Client: My target is the DNA mismatch repair protein MutT from Caulobacteraceae: MKPGQIPRNPARRLSQYAALPWRRCAEGGVEILMITSRETRRWVIPKGWPMKDLKPHQAAAREAWEEAGVEGRTRARKIGVFDYDKRLSGGQLQPVRVEVYPLEVVEIHDAWPEAHQRERRWMASAEAATQVDEPGLARLLAAFPGKLA

My starting binder is this nanobody: EVQLVESGGGVVQPGGSLRLSCAASGFTFSNYDMYWYRQAAGIERELIASISSDGDTKYVDSVKGRFTISRDNSENTMYLQMNSLRAEDTGLYYCAKVLGFFTVDDDPPPGALGVWGQGTLVTVSS

Co-folded model of the target and the binder:
Amino acid sequence: MKPGQIPRNPARRLSQYAALPWRRCAEGGVEILMITSRETRRWVIPKGWPMKDLKPHQAAAREAWEEAGVEGRTRARKIGVFDYDKRLSGGQLQPVRVEVYPLEVVEIHDAWPEAHQRERRWMASAEAATQVDEPGLARLLAAFPGKLA
Amino acid sequence: EVQLVESGGGVVQPGGSLRLSCAASGFTFSNYDMYWYRQAAGIERELIASISSDGDTKYVDSVKGRFTISRDNSENTMYLQMNSLRAEDTGLYYCAKVLGFFTVDDDPPPGALGVWGQGTLVTVSS
């Protein structure tokens, strides 16, 4: 570092907010509504950037509507976080922390904003955990039924 | 598709009463909190009353004691009984629901309400 120069803070991890859309099946098990990513068609949960005038769990619920076509009850308390590196258009990787909020699905719609861009599928939470690329997300999915009380 | 249709507006003298209805379709009405807003000329829509899916009600101070919100889940309909109407109650009355659902532990921010009816006009004049 050159004399007289104060180091800047390290590169900031940006935040995203995700919904974990869930339902209880007739057999009592827990299923998660998974969606495919738009470009690589990997299984993911709905997520996105902060939205003006919305709290984190509210933004997560809006993403669940926009990306997965569901509406539900959410809570202000997150169930966990996971990290990933987002590839930017110049090839640079942006570290992102995703805060995950539960969303108990009360309505599923056949028409929604991203219906033509995404597949969606109900999966048992243990199956969903095997289908995602991010290790932190896999752990959250596997642990999720034990967090329901 | 999700629709909200307001009705029951009209012209009434000060001190009069009106009952507004909001007919809902395209979603499972009993699961949702519902809201009445009003808009007077030249100002933004304002929340005036809300009713939770469980039937709990809230009102802004300006209508408390005069207006009663209710719902009939079997008919997919919300109501607003407006008594002791005043000139300042004149405006368009809208029903609304939150897009994407939120918990009822806080008021919806303006950006959370994404489904509105067309509005029904209430005019209070002598």

Where does it sit?

Consultant: Nothing here comes from measurement; structures and outcomes alike are predicted. The site includes the target's helix residues Q58, A61, R62 and W65 and strand residues E71, G72, R73, V106 and E107. The binder's CDR3 loop makes most contacts, helped by CDR1. Numbering is sequential along each chain, without an antibody scheme.

Client: The binder's K97 forms a salt bridge with target E71. Does K97->H tighten or loosen binding?

Consultant: It loosens it, by the prediction, and no reliable pose emerges. Histidine is shorter and mostly uncharged, so it probably cannot replace that bridge. The starting design remains the baseline.

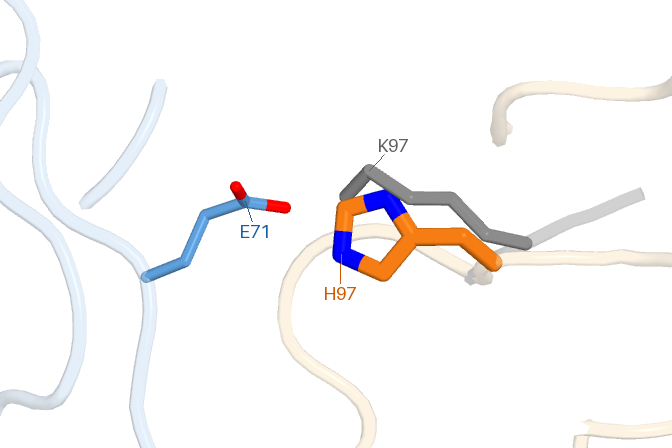
K97->H beside target E71, with the old side chain gray, the new one orange and target residues blue. The close-ups each come from a single predicted structure, whose polar contacts are dashed; some don't hold up in repeat predictions, and the text doesn't count them.

Client: Binder F102 rests against target Q58. Is the F102->I candidate a better binder than the baseline?

Consultant: Yes, it is predicted to be far better, and becomes the baseline. I102 lies against the target's E71, G72, R73 and V106, with a backbone-to-backbone hydrogen bond to G72. The backbones of binder G100 and L99 also gain bonds to target G72 and R62, respectively. The smaller, beta-branched isoleucine likely helps the loop settle along the target's strand.

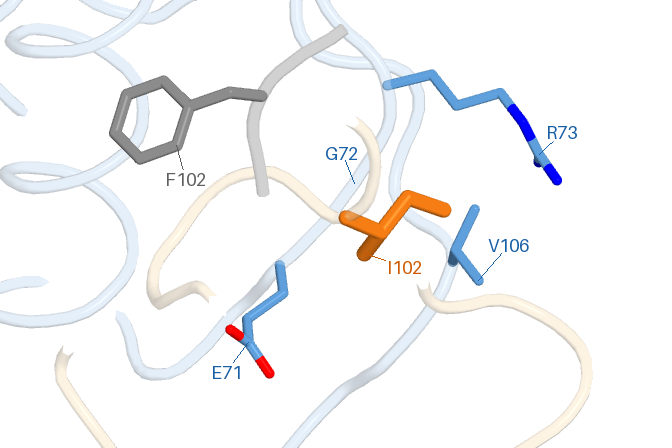
F102->I with target E71, G72, R73 and V106, the old binder laid onto the new pose.

Client: Binder F101 now touches target Q58 and A61. What's the verdict on F101->Q?

Consultant: Favorable: stronger predicted binding, so this mutation joins the baseline. Q101 contacts target Q58 and T74, though binder G111 loses its backbone bond to target R62. Glutamine may suit these polar neighbors better than a hydrophobic ring.

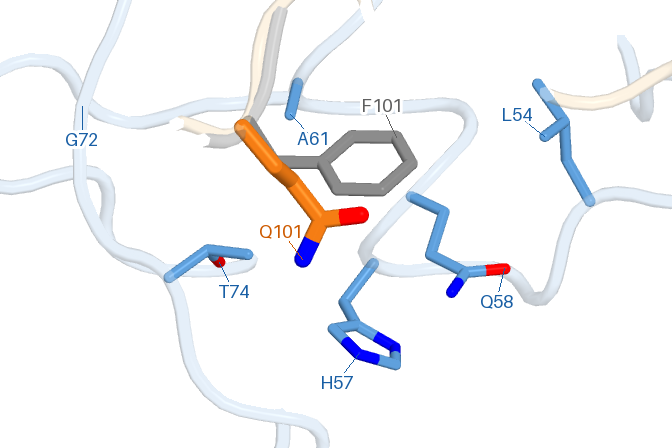
F101->Q among target residues including Q58, A61 and T74.

Client: Binder L99 leans on target R62 and W65, and its backbone bonds to R62. How does L99->G affect binding strength?

Consultant: Predicted strength decreases. Glycine only grazes that patch, and target R62 trades its bonds to binder residues 99 and 112 for one to G111. Losing leucine's hydrophobic surface is a likely cause.

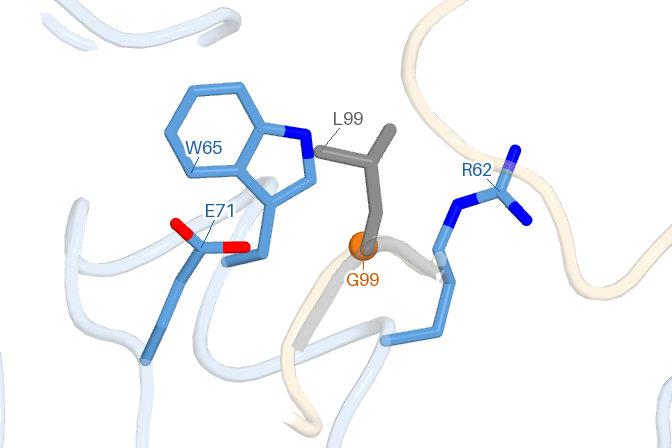
L99->G with target R62, W65 and E71.

Client: Binder G114 just brushes target R62. With G114->Y, is binding tightened or loosened?

Consultant: Greatly loosened, in the model. Tyrosine finds no lasting partner. Binder P109 and P110 gain contacts, but L99 loses its hold on target R62, and G100 its bond to target G72. The added bulk may distort the loop.

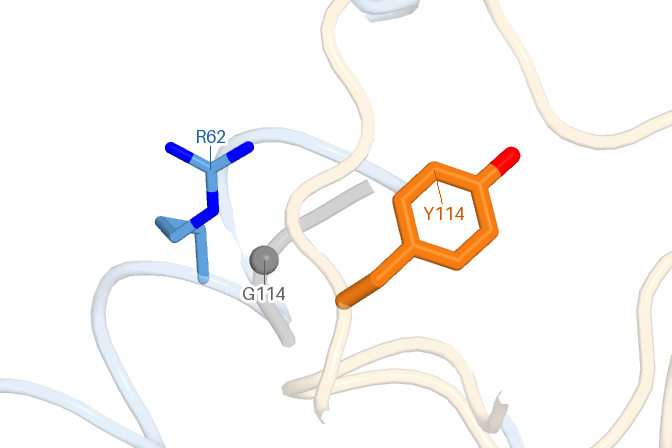
G114->Y near target R62.

Client: The backbone of binder G100 hydrogen-bonds to target E71 and G72. Does G100->H make a better binder?

Consultant: No, a far poorer one is predicted, without a dependable pose. There may be no room for a side chain where the backbone approaches the target so closely.

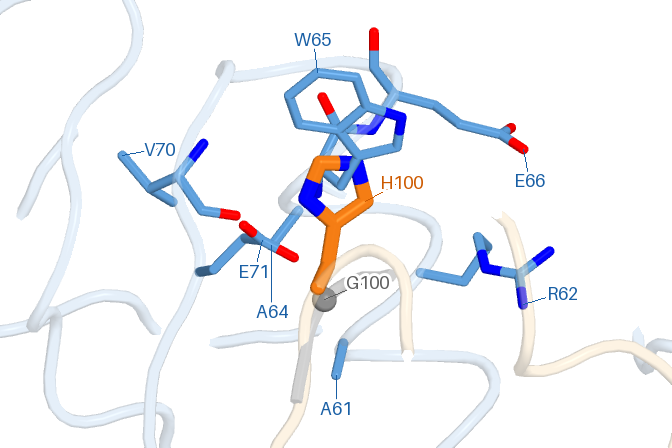
G100->H laid onto the earlier pose, near target A61, R62, W65 and E71.

Client: Binder A112 bonds through its backbone to target R62. What's the verdict on A112->G?

Consultant: Unfavorable: weaker computed binding. The bond survives, so the contacts don't explain it. Glycine might make the loop too flexible.

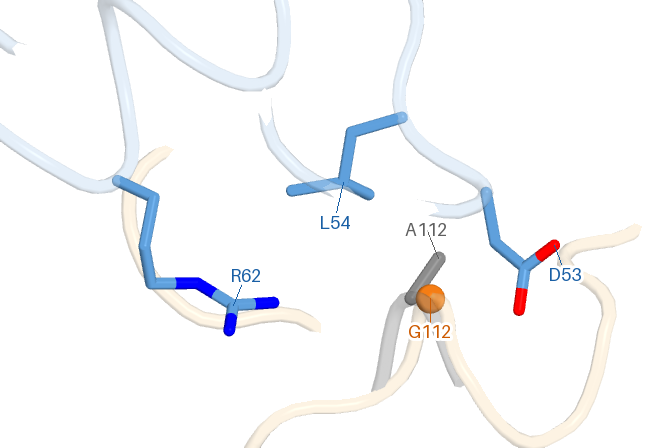
A112->G with target D53, L54 and R62.

Client: Binder I102 touches target E71, G72, R73 and V106 and pairs with the G72 backbone. What is the impact of I102->F?

Consultant: Predicted binding strength falls sharply, and the pose becomes uncertain. With Q101 now present, isoleucine again beats phenylalanine, suggesting that the ring fits this strand poorly.

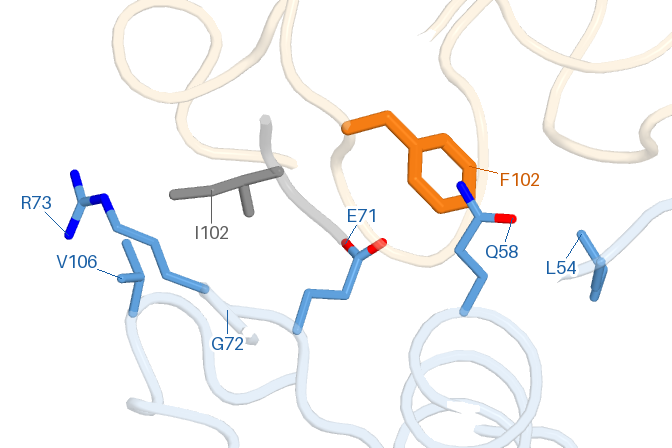
I102->F laid onto the earlier pose, near target Q58, E71, G72, R73 and V106.

Client: Binder V98 hardly reaches target E71. Does V98->A tighten or loosen binding?

Consultant: Seemingly neither, going by the prediction, so the baseline keeps valine. Alanine is equally peripheral, which may explain the tolerance, although binder Q101 loses contact with target T74, and I102 with target E71.

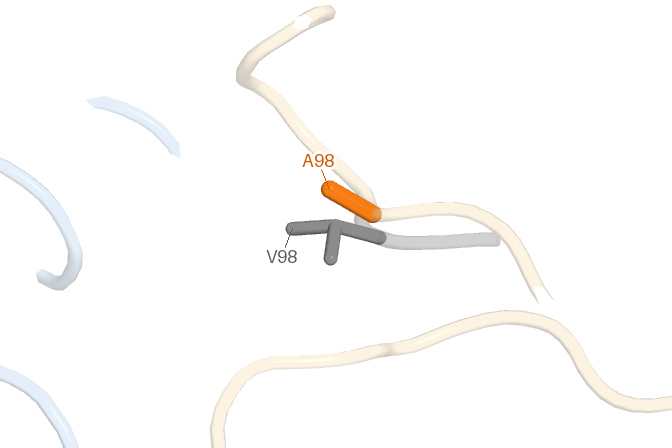
V98->A, with no target residue close enough to be drawn.

Client: Back to binder A112 and its backbone bond to target R62. Is the A112->L candidate better than the baseline?

Consultant: No, they're predicted to be on par, and alanine stays. Leucine keeps the bond and reaches target L54 and Q58, while another bond to R62 passes from binder L99 to G111. There seems to be room for more bulk, but no net reward.

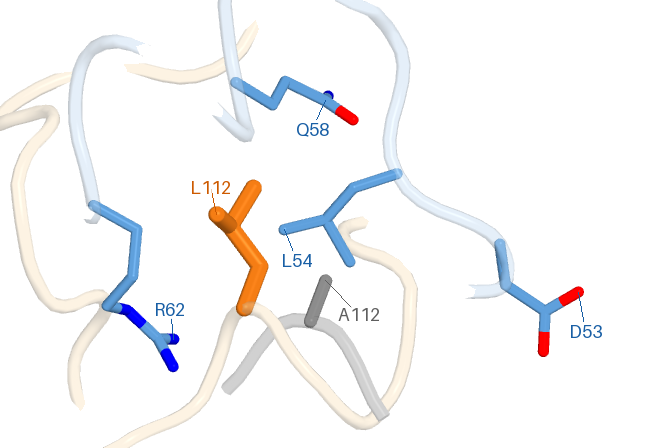
A112->L with target D53, L54, Q58 and R62.

Client: What's the verdict on G100->R, at the binder glycine that bonds to target E71 and G72?

Consultant: Unfavorable: much weaker predicted binding, with no trustworthy pose. Arginine could in principle pair with E71, but crowding probably outweighs any attraction.

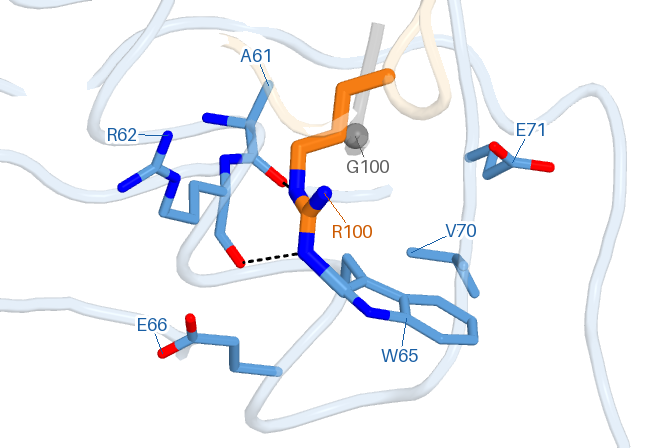
G100->R among target residues including R62, W65, E66 and E71.

Client: Binder L99 covers target R62 and W65 and bonds to R62. What does L99->Y do to binding strength?

Consultant: It decreases in the model. Tyrosine still touches both, but the backbone bond to R62 goes, and binder G111 gains one. Since glycine also falls short, leucine's size and shape seem to matter.

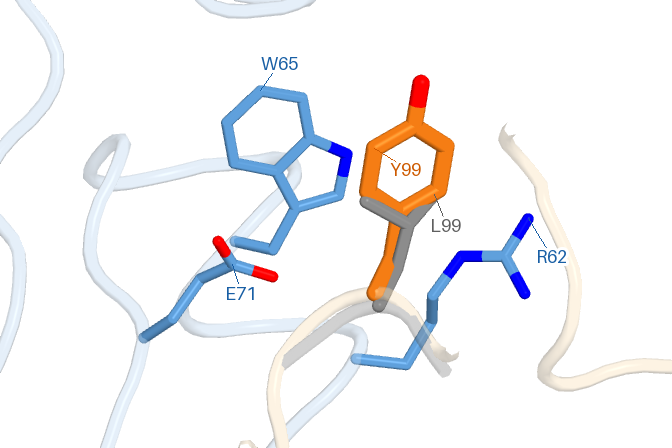
L99->Y with target R62, W65 and E71.

Client: Does G100->Y, replacing the binder glycine bonded to target E71 and G72, tighten or loosen binding?

Consultant: It is expected to loosen it greatly. The pose shifts, and tyrosine lies against target A61, R62 and W65 without either strand bond. Binder L99 and A112 also lose their bonds to R62. The new packing apparently cannot repay those losses.

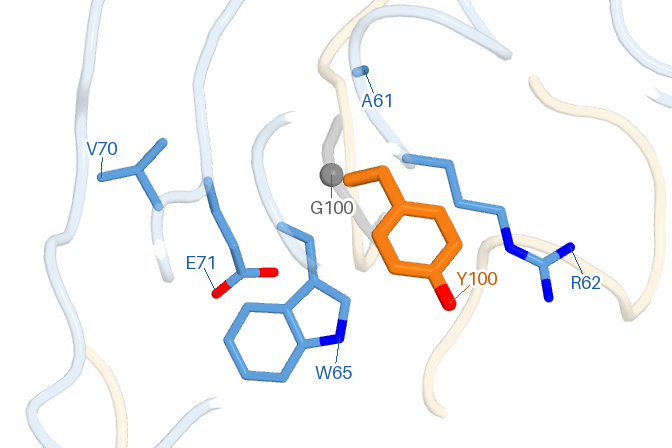
G100->Y with target A61, R62, W65, V70 and E71.

Client: Binder V104 only skims target Q58. Is the V104->D candidate a better binder?

Consultant: No, it is predicted to be far poorer. Aspartate gains a hydrogen bond to Q58, but binder Q101 loses contact with that residue, and binder L99 loses its bond to target R62. The new charge or bond may pull the loop out of position.

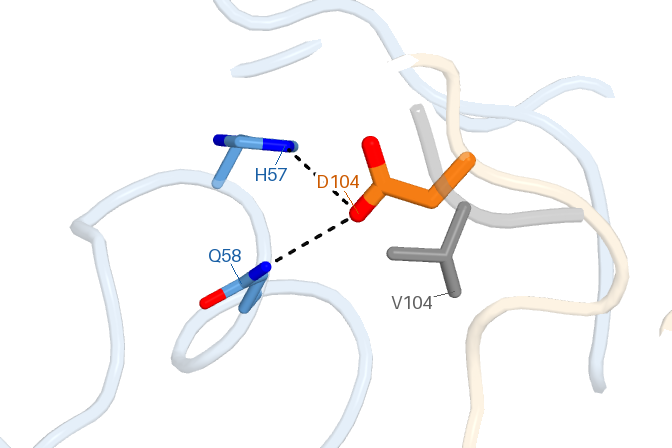
V104->D beside target H57 and Q58.

Client: And the verdict on G100->F, where the binder's backbone meets target E71 and G72?

Consultant: Unfavorable: far weaker computed binding. The ring rests on target Q58, A61 and R62 in a shifted pose. Binder Q101 takes over the backbone pairing with G72, while L99 lets go of R62. As with the other replacements here, a bulky side chain seems to force a rearrangement.

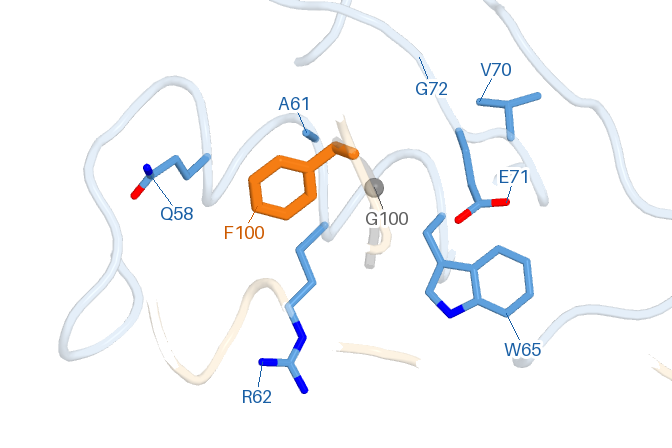
G100->F among target residues including Q58, A61, R62 and G72.

Client: Binder T28 hydrogen-bonds to target E107 through both backbone and side chain. What is the impact of T28->Q?

Consultant: Predicted binding strength is essentially unaffected, so threonine stays. Glutamine keeps the backbone bond and rests against E107, suggesting that the side-chain bond is replaceable.

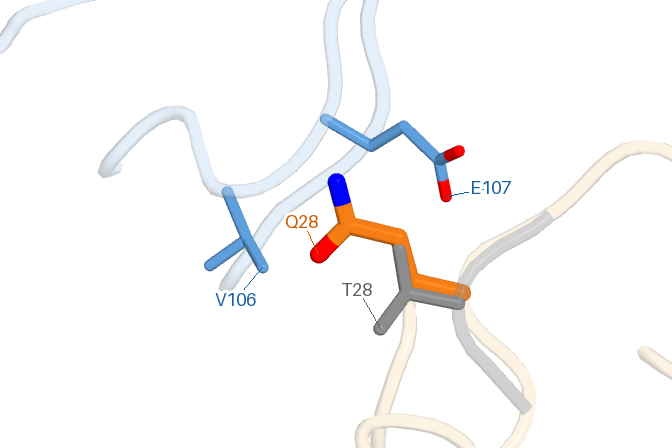
T28->Q with target V106 and E107.

Client: Which design is best overall?

Consultant: The one carrying F102->I + F101->Q, predicted to bind far better than the start, with a confidently modelled interface: EVQLVESGGGVVQPGGSLRLSCAASGFTFSNYDMYWYRQAAGIERELIASISSDGDTKYVDSVKGRFTISRDNSENTMYLQMNSLRAEDTGLYYCAKVLGQITVDDDPPPGALGVWGQGTLVTVSS

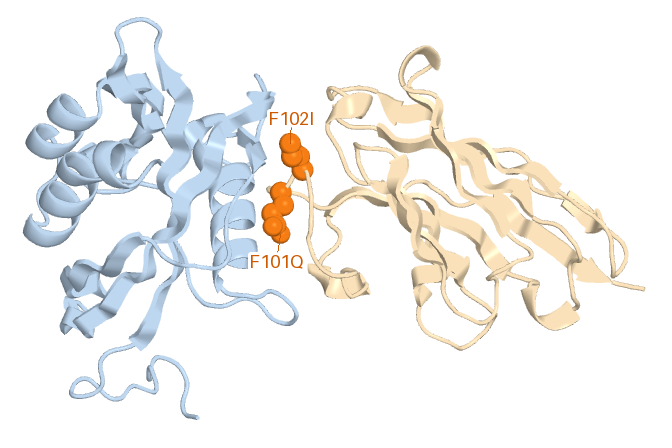
The whole final complex, target pale blue and binder pale orange, with the changed side chains Q101 and I102 as orange spheres.

Client: So what does this target want from a binder?

Consultant: The predictions favor a CDR3 whose backbone pairs with the target's strand at G72, with glycine at binder position 100 and a compact, branched isoleucine at 102. Between them, a polar glutamine at 101 suits target Q58 and T74. They also favor a positive lysine at 97 facing target E71, leucine at 99 against target R62 and W65, and alanine or leucine at 112, whose backbone bonds to R62.

Around that core, binder T28, N31 and Y32 meet the target's E107, V106 and E71, and binder D106 forms a salt bridge with target K55. Of these, only position 28 is varied, and it accepts glutamine.

The predictions argue against bulky side chains at 100 or 114, phenylalanine at 102, aspartate at 104, histidine at 97, tyrosine at 99, and glycine at 99 or 112. Judge any new contact by what it displaces, especially the backbone bonds to the target's G72 and R62.